Engineer: The target is elongation factor P from Sphingomonadaceae.

Target sequence: MLLALSLAAAAPPAFAVPGGEIGTLPTGRYQCERQDDATGLVSIRIPEGDFRVRASSSYAAEGKRGSYLLTGDHMVMTSGPFEGRAFRRASYGSLREIGSSGEPGKVRCVLGMRVMP

Starting minibinder: SEDEEFKRRFAYDFRALFKLLEKLEKRPSKEDEFRVRDVLFNIQYLAKKYAAYLRERRREEEEEE

In silico complex, binder last:
Amino acid sequence: MLLALSLAAAAPPAFAVPGGEIGTLPTGRYQCERQDDATGLVSIRIPEGDFRVRASSSYAAEGKRGSYLLTGDHMVMTSGPFEGRAFRRASYGSLREIGSSGEPGKVRCVLGMRVMP
Amino acid sequence: SEDEEFKRRFAYDFRALFKLLEKLEKRPSKEDEFRVRDVLFNIQYLAKKYAAYLRERRREEEEEE
């Protein structure tokens, strides 16, 4: 019975929903790594791919701003220096870069622990 | 605190893992299998960061003495 109530799309308060919001990513600095094998045990930092998610579906990178669109767990950067990069959200603060047909790539970006409010 | 944020992030990721495992039990999906790997990698990432955080906190406690 409680599961049916949660499916009824009870509208949560604006920014109180745990686990991230429909349409926006948790704010903060996302640090990117390239994983060179299928197990993910080996990774190489790619700091030039890092970005900071800001409010209002925006991000900052390379001293410039851009926008993103998040629908469900699919995110695409729609403007700015990283326009065209697309991701699939795997967890609260983890994004897997994906190709044009949705295939997962070797890059993932992870929300850091020292988030500037 | 940072301790509480680590605990929240760990709890979230373990919950996400179990939900994915439940989905895979009901229906095989290569996409969900890949997502399991990503969640596990993120848990490993958090463990590394937590270990580094504990080392830094210990160093700071020694300096305050």
């Amino acid at each position: 019975m409680l599961l049916a109530l949660s499916l009824a799309a009870a509208a949560p308060p604006a920014f109180a929903v745990p686990g991230g919001e429909i349409g926006t990513l948790p704010t903060g600095r996302y640090q990117c790594e390239r994983q060179d094998d299928a197990t993910g045990l080996v990774s190489i930092r790619i700091p030039e791919g890092d970005f900071r998610v800001r409010a209002s579906s925006s991000y900052a990178a390379e001293g410039k701003r851009g926008s993103y669109l998040l629908t469900g767990d699919h995110m695409v950067m729609t403007s700015g220096p990283f326009e065209g990069r697309a991701f699939r959200r795997a967890s609260y603060g983890s994004l897997r870069e994906i190709g044009s047909s949705g295939e997962p790539g070797k890059v993932r970006c992870v929300l850091g622990m020292r988030v500037m409010p | 605190s940072e301790d509480e944020e680590f605990k929240r992030r760990f709890a979230y990721d373990f919950r996400a893992l179990f939900k994915l495992l439940e989905k895979l039990e009901k229906r095989p999906s290569k996409e969900d299998e890949f997502r399991v790997r990503d969640v596990l990698f993120n848990i490993q990432y958090l463990a590394k960061k937590y270990a580094a955080y504990l080392r830094e906190r210990r160093r700071e406690e020694e300096e305050e003495e």

Analyst: All structures and binding changes here come from a computational model that scores predicted interfaces, not from measurement.

Engineer: What do the binder substitutions Asp13→Trp and Asn42→Glu do in the first round?

Analyst: Predicted affinity decreases, so the starting design stays as the template, the best so far. Helix 1 gains a bulky ring and helix 2 an acid, but neither design docks reliably enough for contacts to explain the loss.

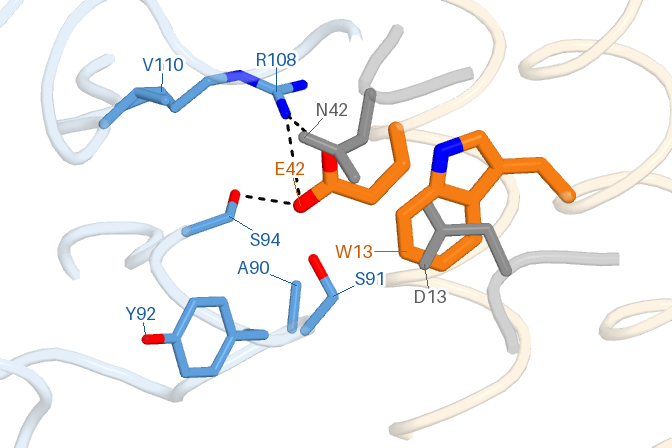
Asp13→Trp and Asn42→Glu, with old side chains gray, new ones orange, and target residues including Ser91, Tyr92 and Arg108 blue. Each close-up shows one of several predicted models, with close polar atoms joined by dashes; the text counts only contacts that most of the models share.

Engineer: What about Glu31→Gly in helix 2?

Analyst: The score is about level, and the template stays. Glycine makes no lasting target contact, and the template's uncertain placement leaves the glutamate's role unknown.

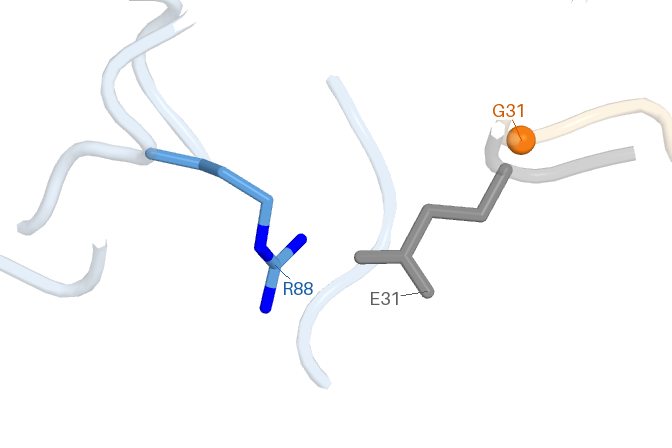
Glu31→Gly, shown with target Arg88.

Engineer: And Ala16→Leu in helix 1?

Analyst: Predicted affinity increases, and this becomes the template. The binder now has a credible placement, though Leu16 only grazes target Ala90 and Ser91. The larger hydrophobic side chain may help settle the helices, since so light a contact explains little.

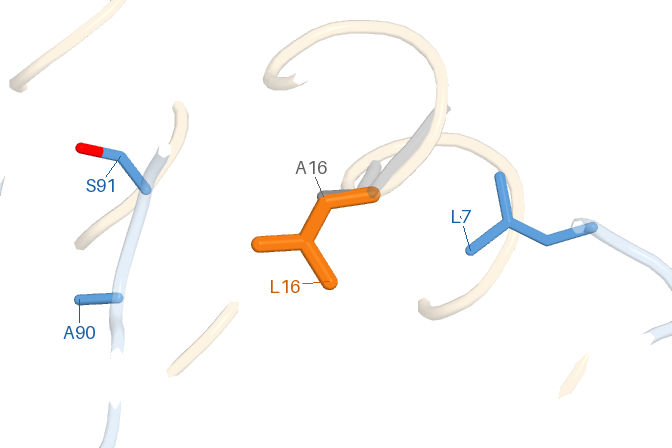
Ala16→Leu with target Leu7, Ala90 and Ser91, the old binder overlaid on the new pose.

Engineer: With Leu16 in place, how does Phe34→Gln fare?

Analyst: It is inferior by the score, so Phe34 stays. Its ring, on helix 2, rests against target Arg96 and Pro104, whereas the glutamine variant has no dependable placement. A flexible amide probably cannot replace a flat, nonpolar face against proline and the arginine's stalk.

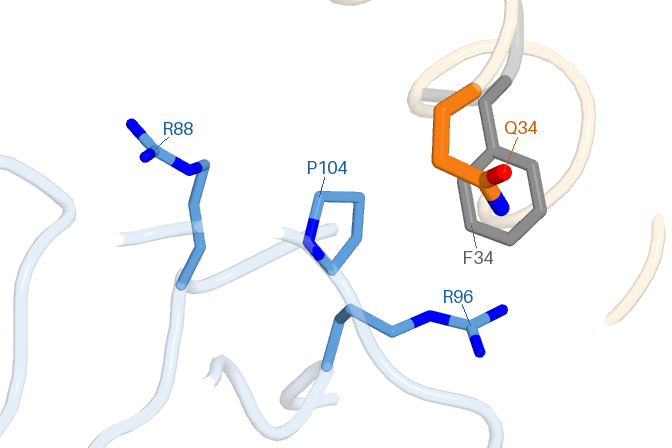
Phe34→Gln with target Arg88, Arg96 and Pro104.

Engineer: What happens with Phe41→Gln and Asn42→Asp, both in helix 2?

Analyst: Predicted affinity increases greatly, and both enter the template. Phe41 only brushes target Arg108, while Gln41 lies against it and hydrogen-bonds to it and to target Gln35. Asp42 keeps the asparagine's packing and hydrogen bond with target Ser91. Target Arg88 also switches its salt bridge from binder Glu31 to Asp38. An amide and an acid plausibly suit this polar, arginine-rich patch, but this round cannot divide the credit.

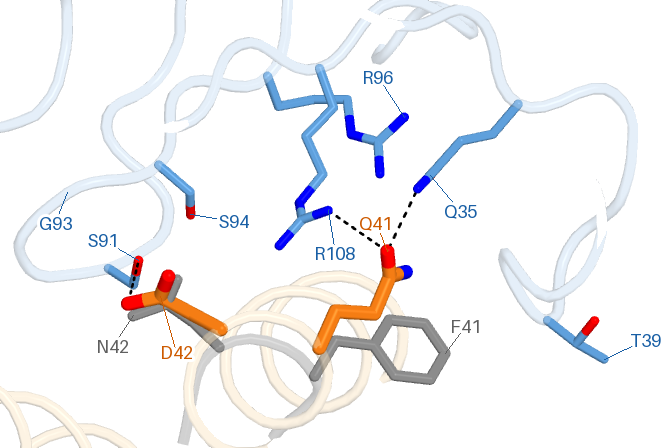
Phe41→Gln and Asn42→Asp with target residues including Gln35, Ser91 and Arg108.

Engineer: How about Glu5→Leu with Arg35→Glu?

Analyst: The pair is far inferior by the score and is dropped. In the template, Glu5 touches target Met113 and forms a salt bridge with target Arg114. Binder Arg35 pairs with target Asp73, despite lying against the like-charged target Arg88. The variant has no reliable placement, perhaps because neither new side chain can keep its salt bridge.

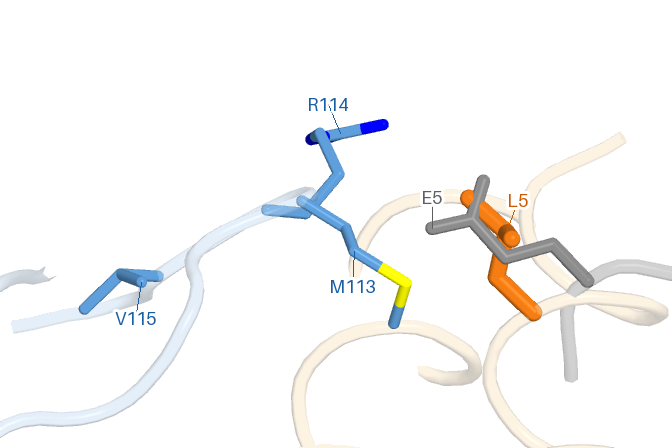
Glu5→Leu with target Met113, Arg114 and Val115.

Engineer: What comes of Arg8→Glu and Lys49→Met?

Analyst: Predicted affinity is essentially unchanged, so the template stands. Glu8 keeps the contact with target Tyr92 and adds a hydrogen bond to it. Met49 lies against target Met113 as the lysine does, and binder Tyr45 joins it there. The added contacts bring no clear net benefit.

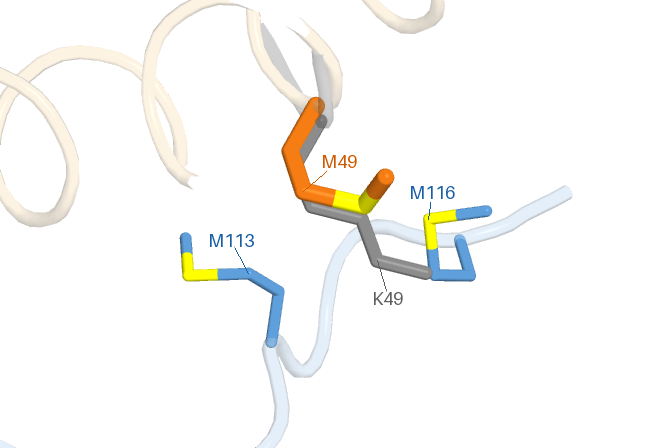
Lys49→Met with target Met113 and Met116.

Engineer: And Lys49→Met paired with Arg15→Lys?

Analyst: The score again holds steady, and neither is kept. Binder position 15 has no persistent contact with either side chain, and position 49 still meets target Met113. Lysine's hydrocarbon stalk may serve there as well as methionine.

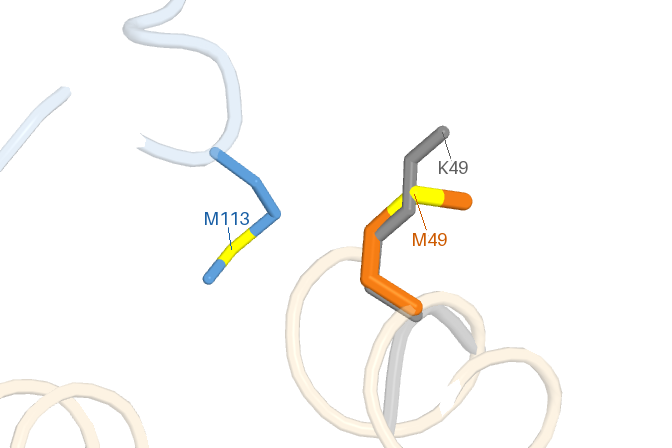
Lys49→Met with target Met113.

Engineer: What do Phe6→Val and Asp42→Trp give?

Analyst: Predicted affinity decreases sharply, and the template stays. Binder Phe6 sits against target Met113 and Asp42 hydrogen-bonds to target Ser91, but the variant cannot be placed with confidence. Valine may be too short to reach, tryptophan too bulky for a polar site, or both.

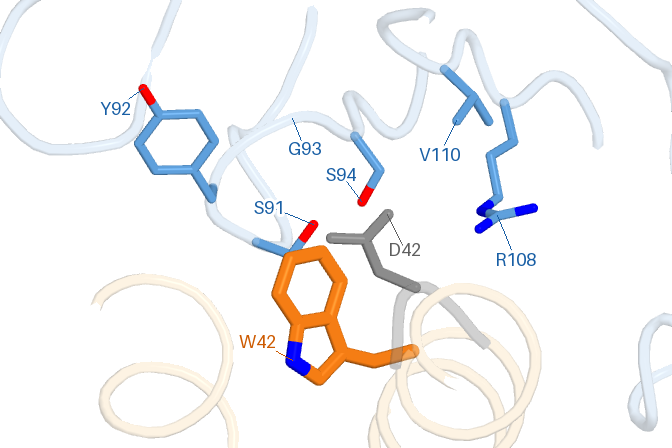
Asp42→Trp, overlaid on the earlier design's pose, with target residues including Ser91, Arg108 and Val110.

Engineer: How do Lys7→Ala and Arg8→Glu do together in helix 1?

Analyst: They are superior by the score, and both join the template. Position 7 has no regular target contact before or after, and Glu8 leans on target Tyr92 as the arginine does, so contacts do not explain the gain. Alanine's helix preference, or less positive charge facing an arginine-rich surface, might contribute, but neither substitution is isolated.

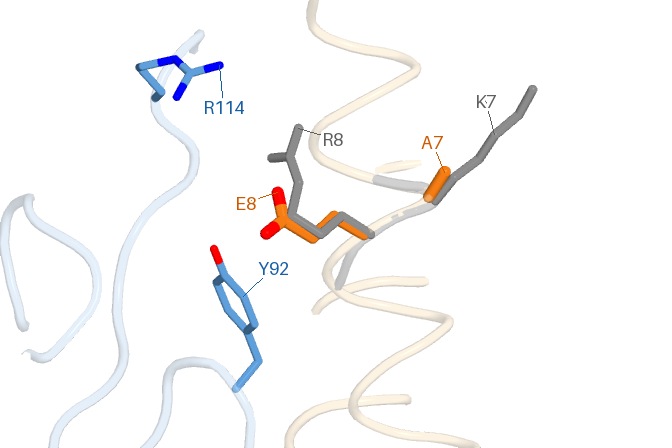
Lys7→Ala and Arg8→Glu with target Tyr92 and Arg114.

Engineer: From that template, what does Glu5→Lys do?

Analyst: It brings a large decrease in predicted affinity, so Glu5 stays. The glutamate lies along target Met113 and Arg114 and hydrogen-bonds to the latter's backbone, while lysine just skims Met113. Binder Leu46 gains contact with that methionine, but binder Arg9 and Tyr45 lose their hydrogen bonds to the target backbone at Gly112 and Leu111, respectively. Repulsion from target Arg114 may loosen this whole stretch.

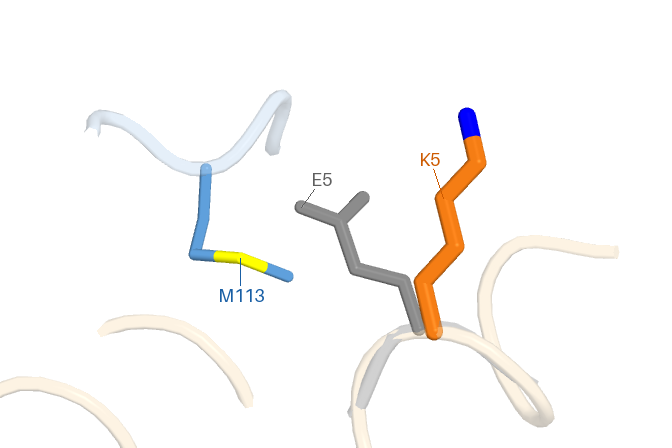
Glu5→Lys with target Met113, the old binder overlaid on the new pose.

Engineer: What about Arg15→Lys with Glu56→Gln?

Analyst: There is no real change in predicted affinity, and neither is adopted. Lys15 reaches target Phe15, a contact the arginine lacks, to no evident advantage. Binder position 56 stays off the interface.

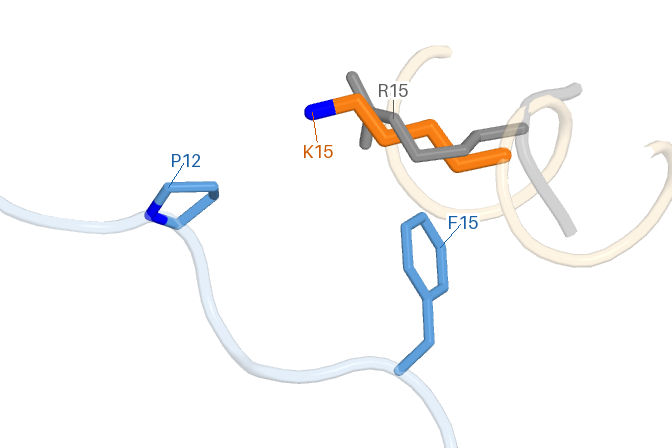
Binder Arg15→Lys with target Pro12 and Phe15.

Engineer: And Ala52→Ile in helix 2?

Analyst: It roughly ties with the template by the score and is left out. Neither side chain holds on to the target. Elsewhere, binder Tyr12 picks up target Arg89 and binder Arg37 meets target Ala38, without apparent benefit.

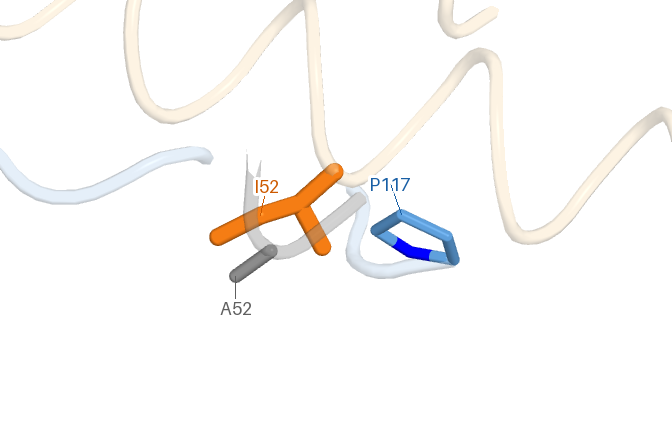
Ala52→Ile with target Pro117.

Engineer: How does the round with Asp38→Glu and Lys49→Met go?

Analyst: Predicted affinity decreases, so both are discarded. In this template Asp38 touches target Ala90 and forms a salt bridge with target Arg96. Glu38 keeps both and also lies against the arginine, while Met49 adds target Met116 to its Met113 contact. However, binder Gln41 stops packing against target Arg108, and binder Tyr45 loses its bond to the target's Leu111 backbone. Since Lys49→Met appears in neutral pairs earlier, the longer acid may be nudging helix 2, though that is not isolated.

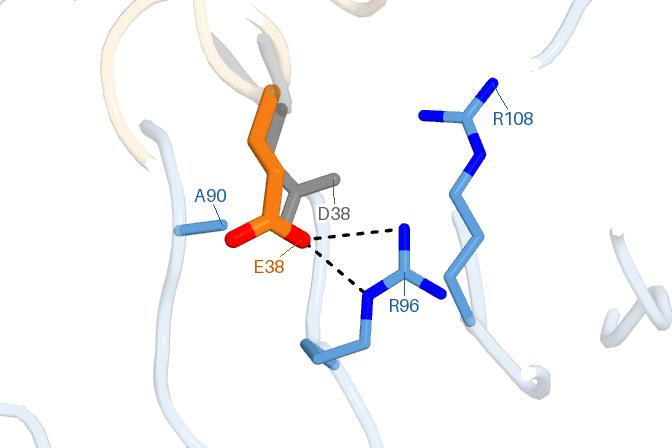
Asp38→Glu with target Ala90, Arg96 and Arg108.

Engineer: What does Glu56→Gln do alone?

Analyst: The score hardly moves, and the template is unchanged. Neither the acid nor the amide engages the target from this far along helix 2, which probably explains the indifference.

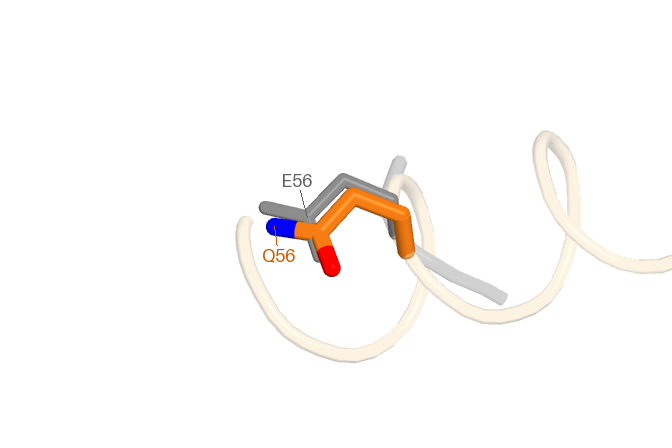
Glu56→Gln, with no target residue near enough to draw.

Engineer: What follows from Asp42→Asn with Ala52→Ile?

Analyst: Predicted affinity decreases steeply, and the template stays. Ala52→Ile is neutral alone, which points to position 42. Asn42 still touches and hydrogen-bonds to target Ser91, yet binder Gln41 again loses its packing against target Arg108, and binder Tyr45 its bond to target Leu111. Aspartate and asparagine are similar in size, so the negative charge probably matters, perhaps through attraction to nearby Arg108.

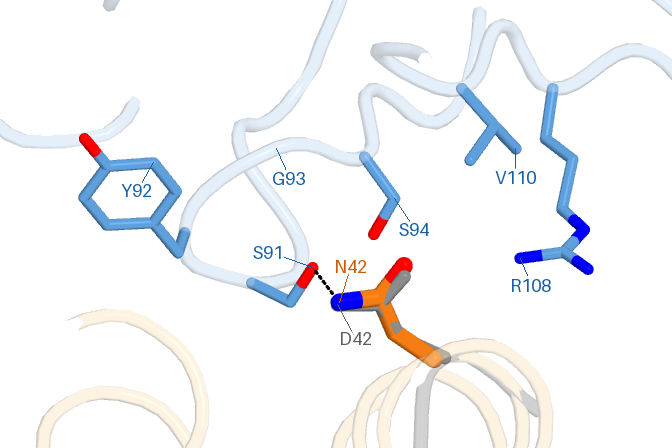
Asp42→Asn with target residues including Ser91, Ser94 and Arg108.

Engineer: And Asp13→Ser with Glu31→Asp?

Analyst: That design is far inferior by the score and is not kept. Asp13 hydrogen-bonds to the backbone of target Tyr92, while serine makes no stable contact. Glu31 pairs with target Arg88 in this template, and Asp31 preserves that bridge.

Elsewhere, binder Glu8 loses contact with target Tyr92, and target Leu111 loses its packing with binder Arg9 and its bond to binder Tyr45. New contacts, binder Leu16 against target Ser91 and a salt bridge from binder Asp42 to target Arg108, do not compensate. Losing the Asp13 anchor is a plausible cause, but the substitutions are not separated.

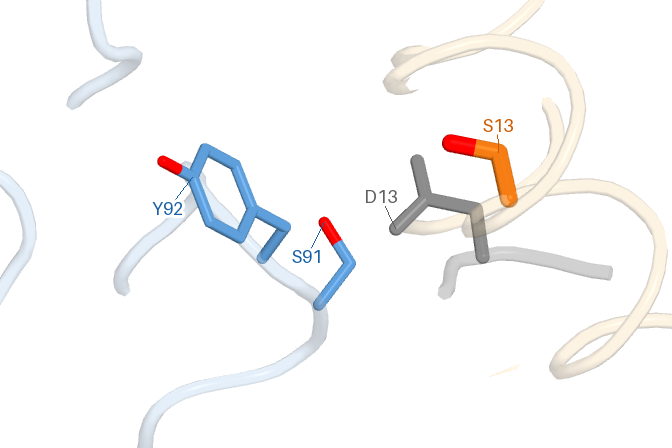
Asp13→Ser with target Ser91 and Tyr92.

Engineer: Which design is best overall?

Analyst: The template carrying Lys7→Ala, Arg8→Glu, Ala16→Leu, Phe41→Gln and Asn42→Asp. Its predicted affinity is far above the starting design's, and its interface is modelled with confidence.

Final sequence: SEDEEFAERFAYDFRLLFKLLEKLEKRPSKEDEFRVRDVLQDIQYLAKKYAAYLRERRREEEEEE

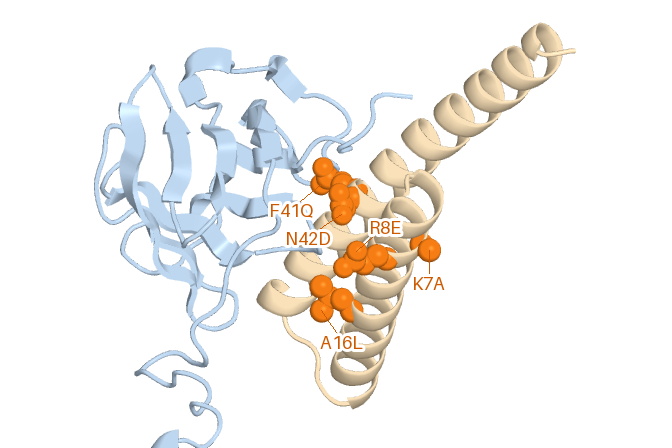
The whole final complex, with the target pale blue, the binder pale orange, and side chains that differ from the start as orange spheres.

Engineer: What does this target want from a binder?

Analyst: On helix 2, the predictions favor polar side chains of the proper reach: an amide at 41 for target Gln35 and Arg108, a short acid at 42 beside target Ser91, and probably another at 38 for target Arg96. They also favor an aromatic ring at 34 against target Pro104. Binder Glu31 and Arg35 supply salt bridges to target Arg88 and Asp73, respectively.

On helix 1, they favor an acid at 5 beside target Arg114. Paired substitutions also suggest keeping Phe6 against target Met113 and Asp13 at the backbone of target Tyr92, a residue that binder Glu8, Arg9 and Tyr12 also touch. Binder Arg9 and Tyr45 are never substituted, but both bond to the target backbone around Leu111, and several inferior designs lose the Tyr45 bond.

The predictions argue against lysine at 5, glutamine at 34 and asparagine at 42, and less directly against longer side chains at 38 or 42. The substitutions tried at 15, 52 and 56 make little difference, and extra contacts alone do not reliably increase predicted affinity.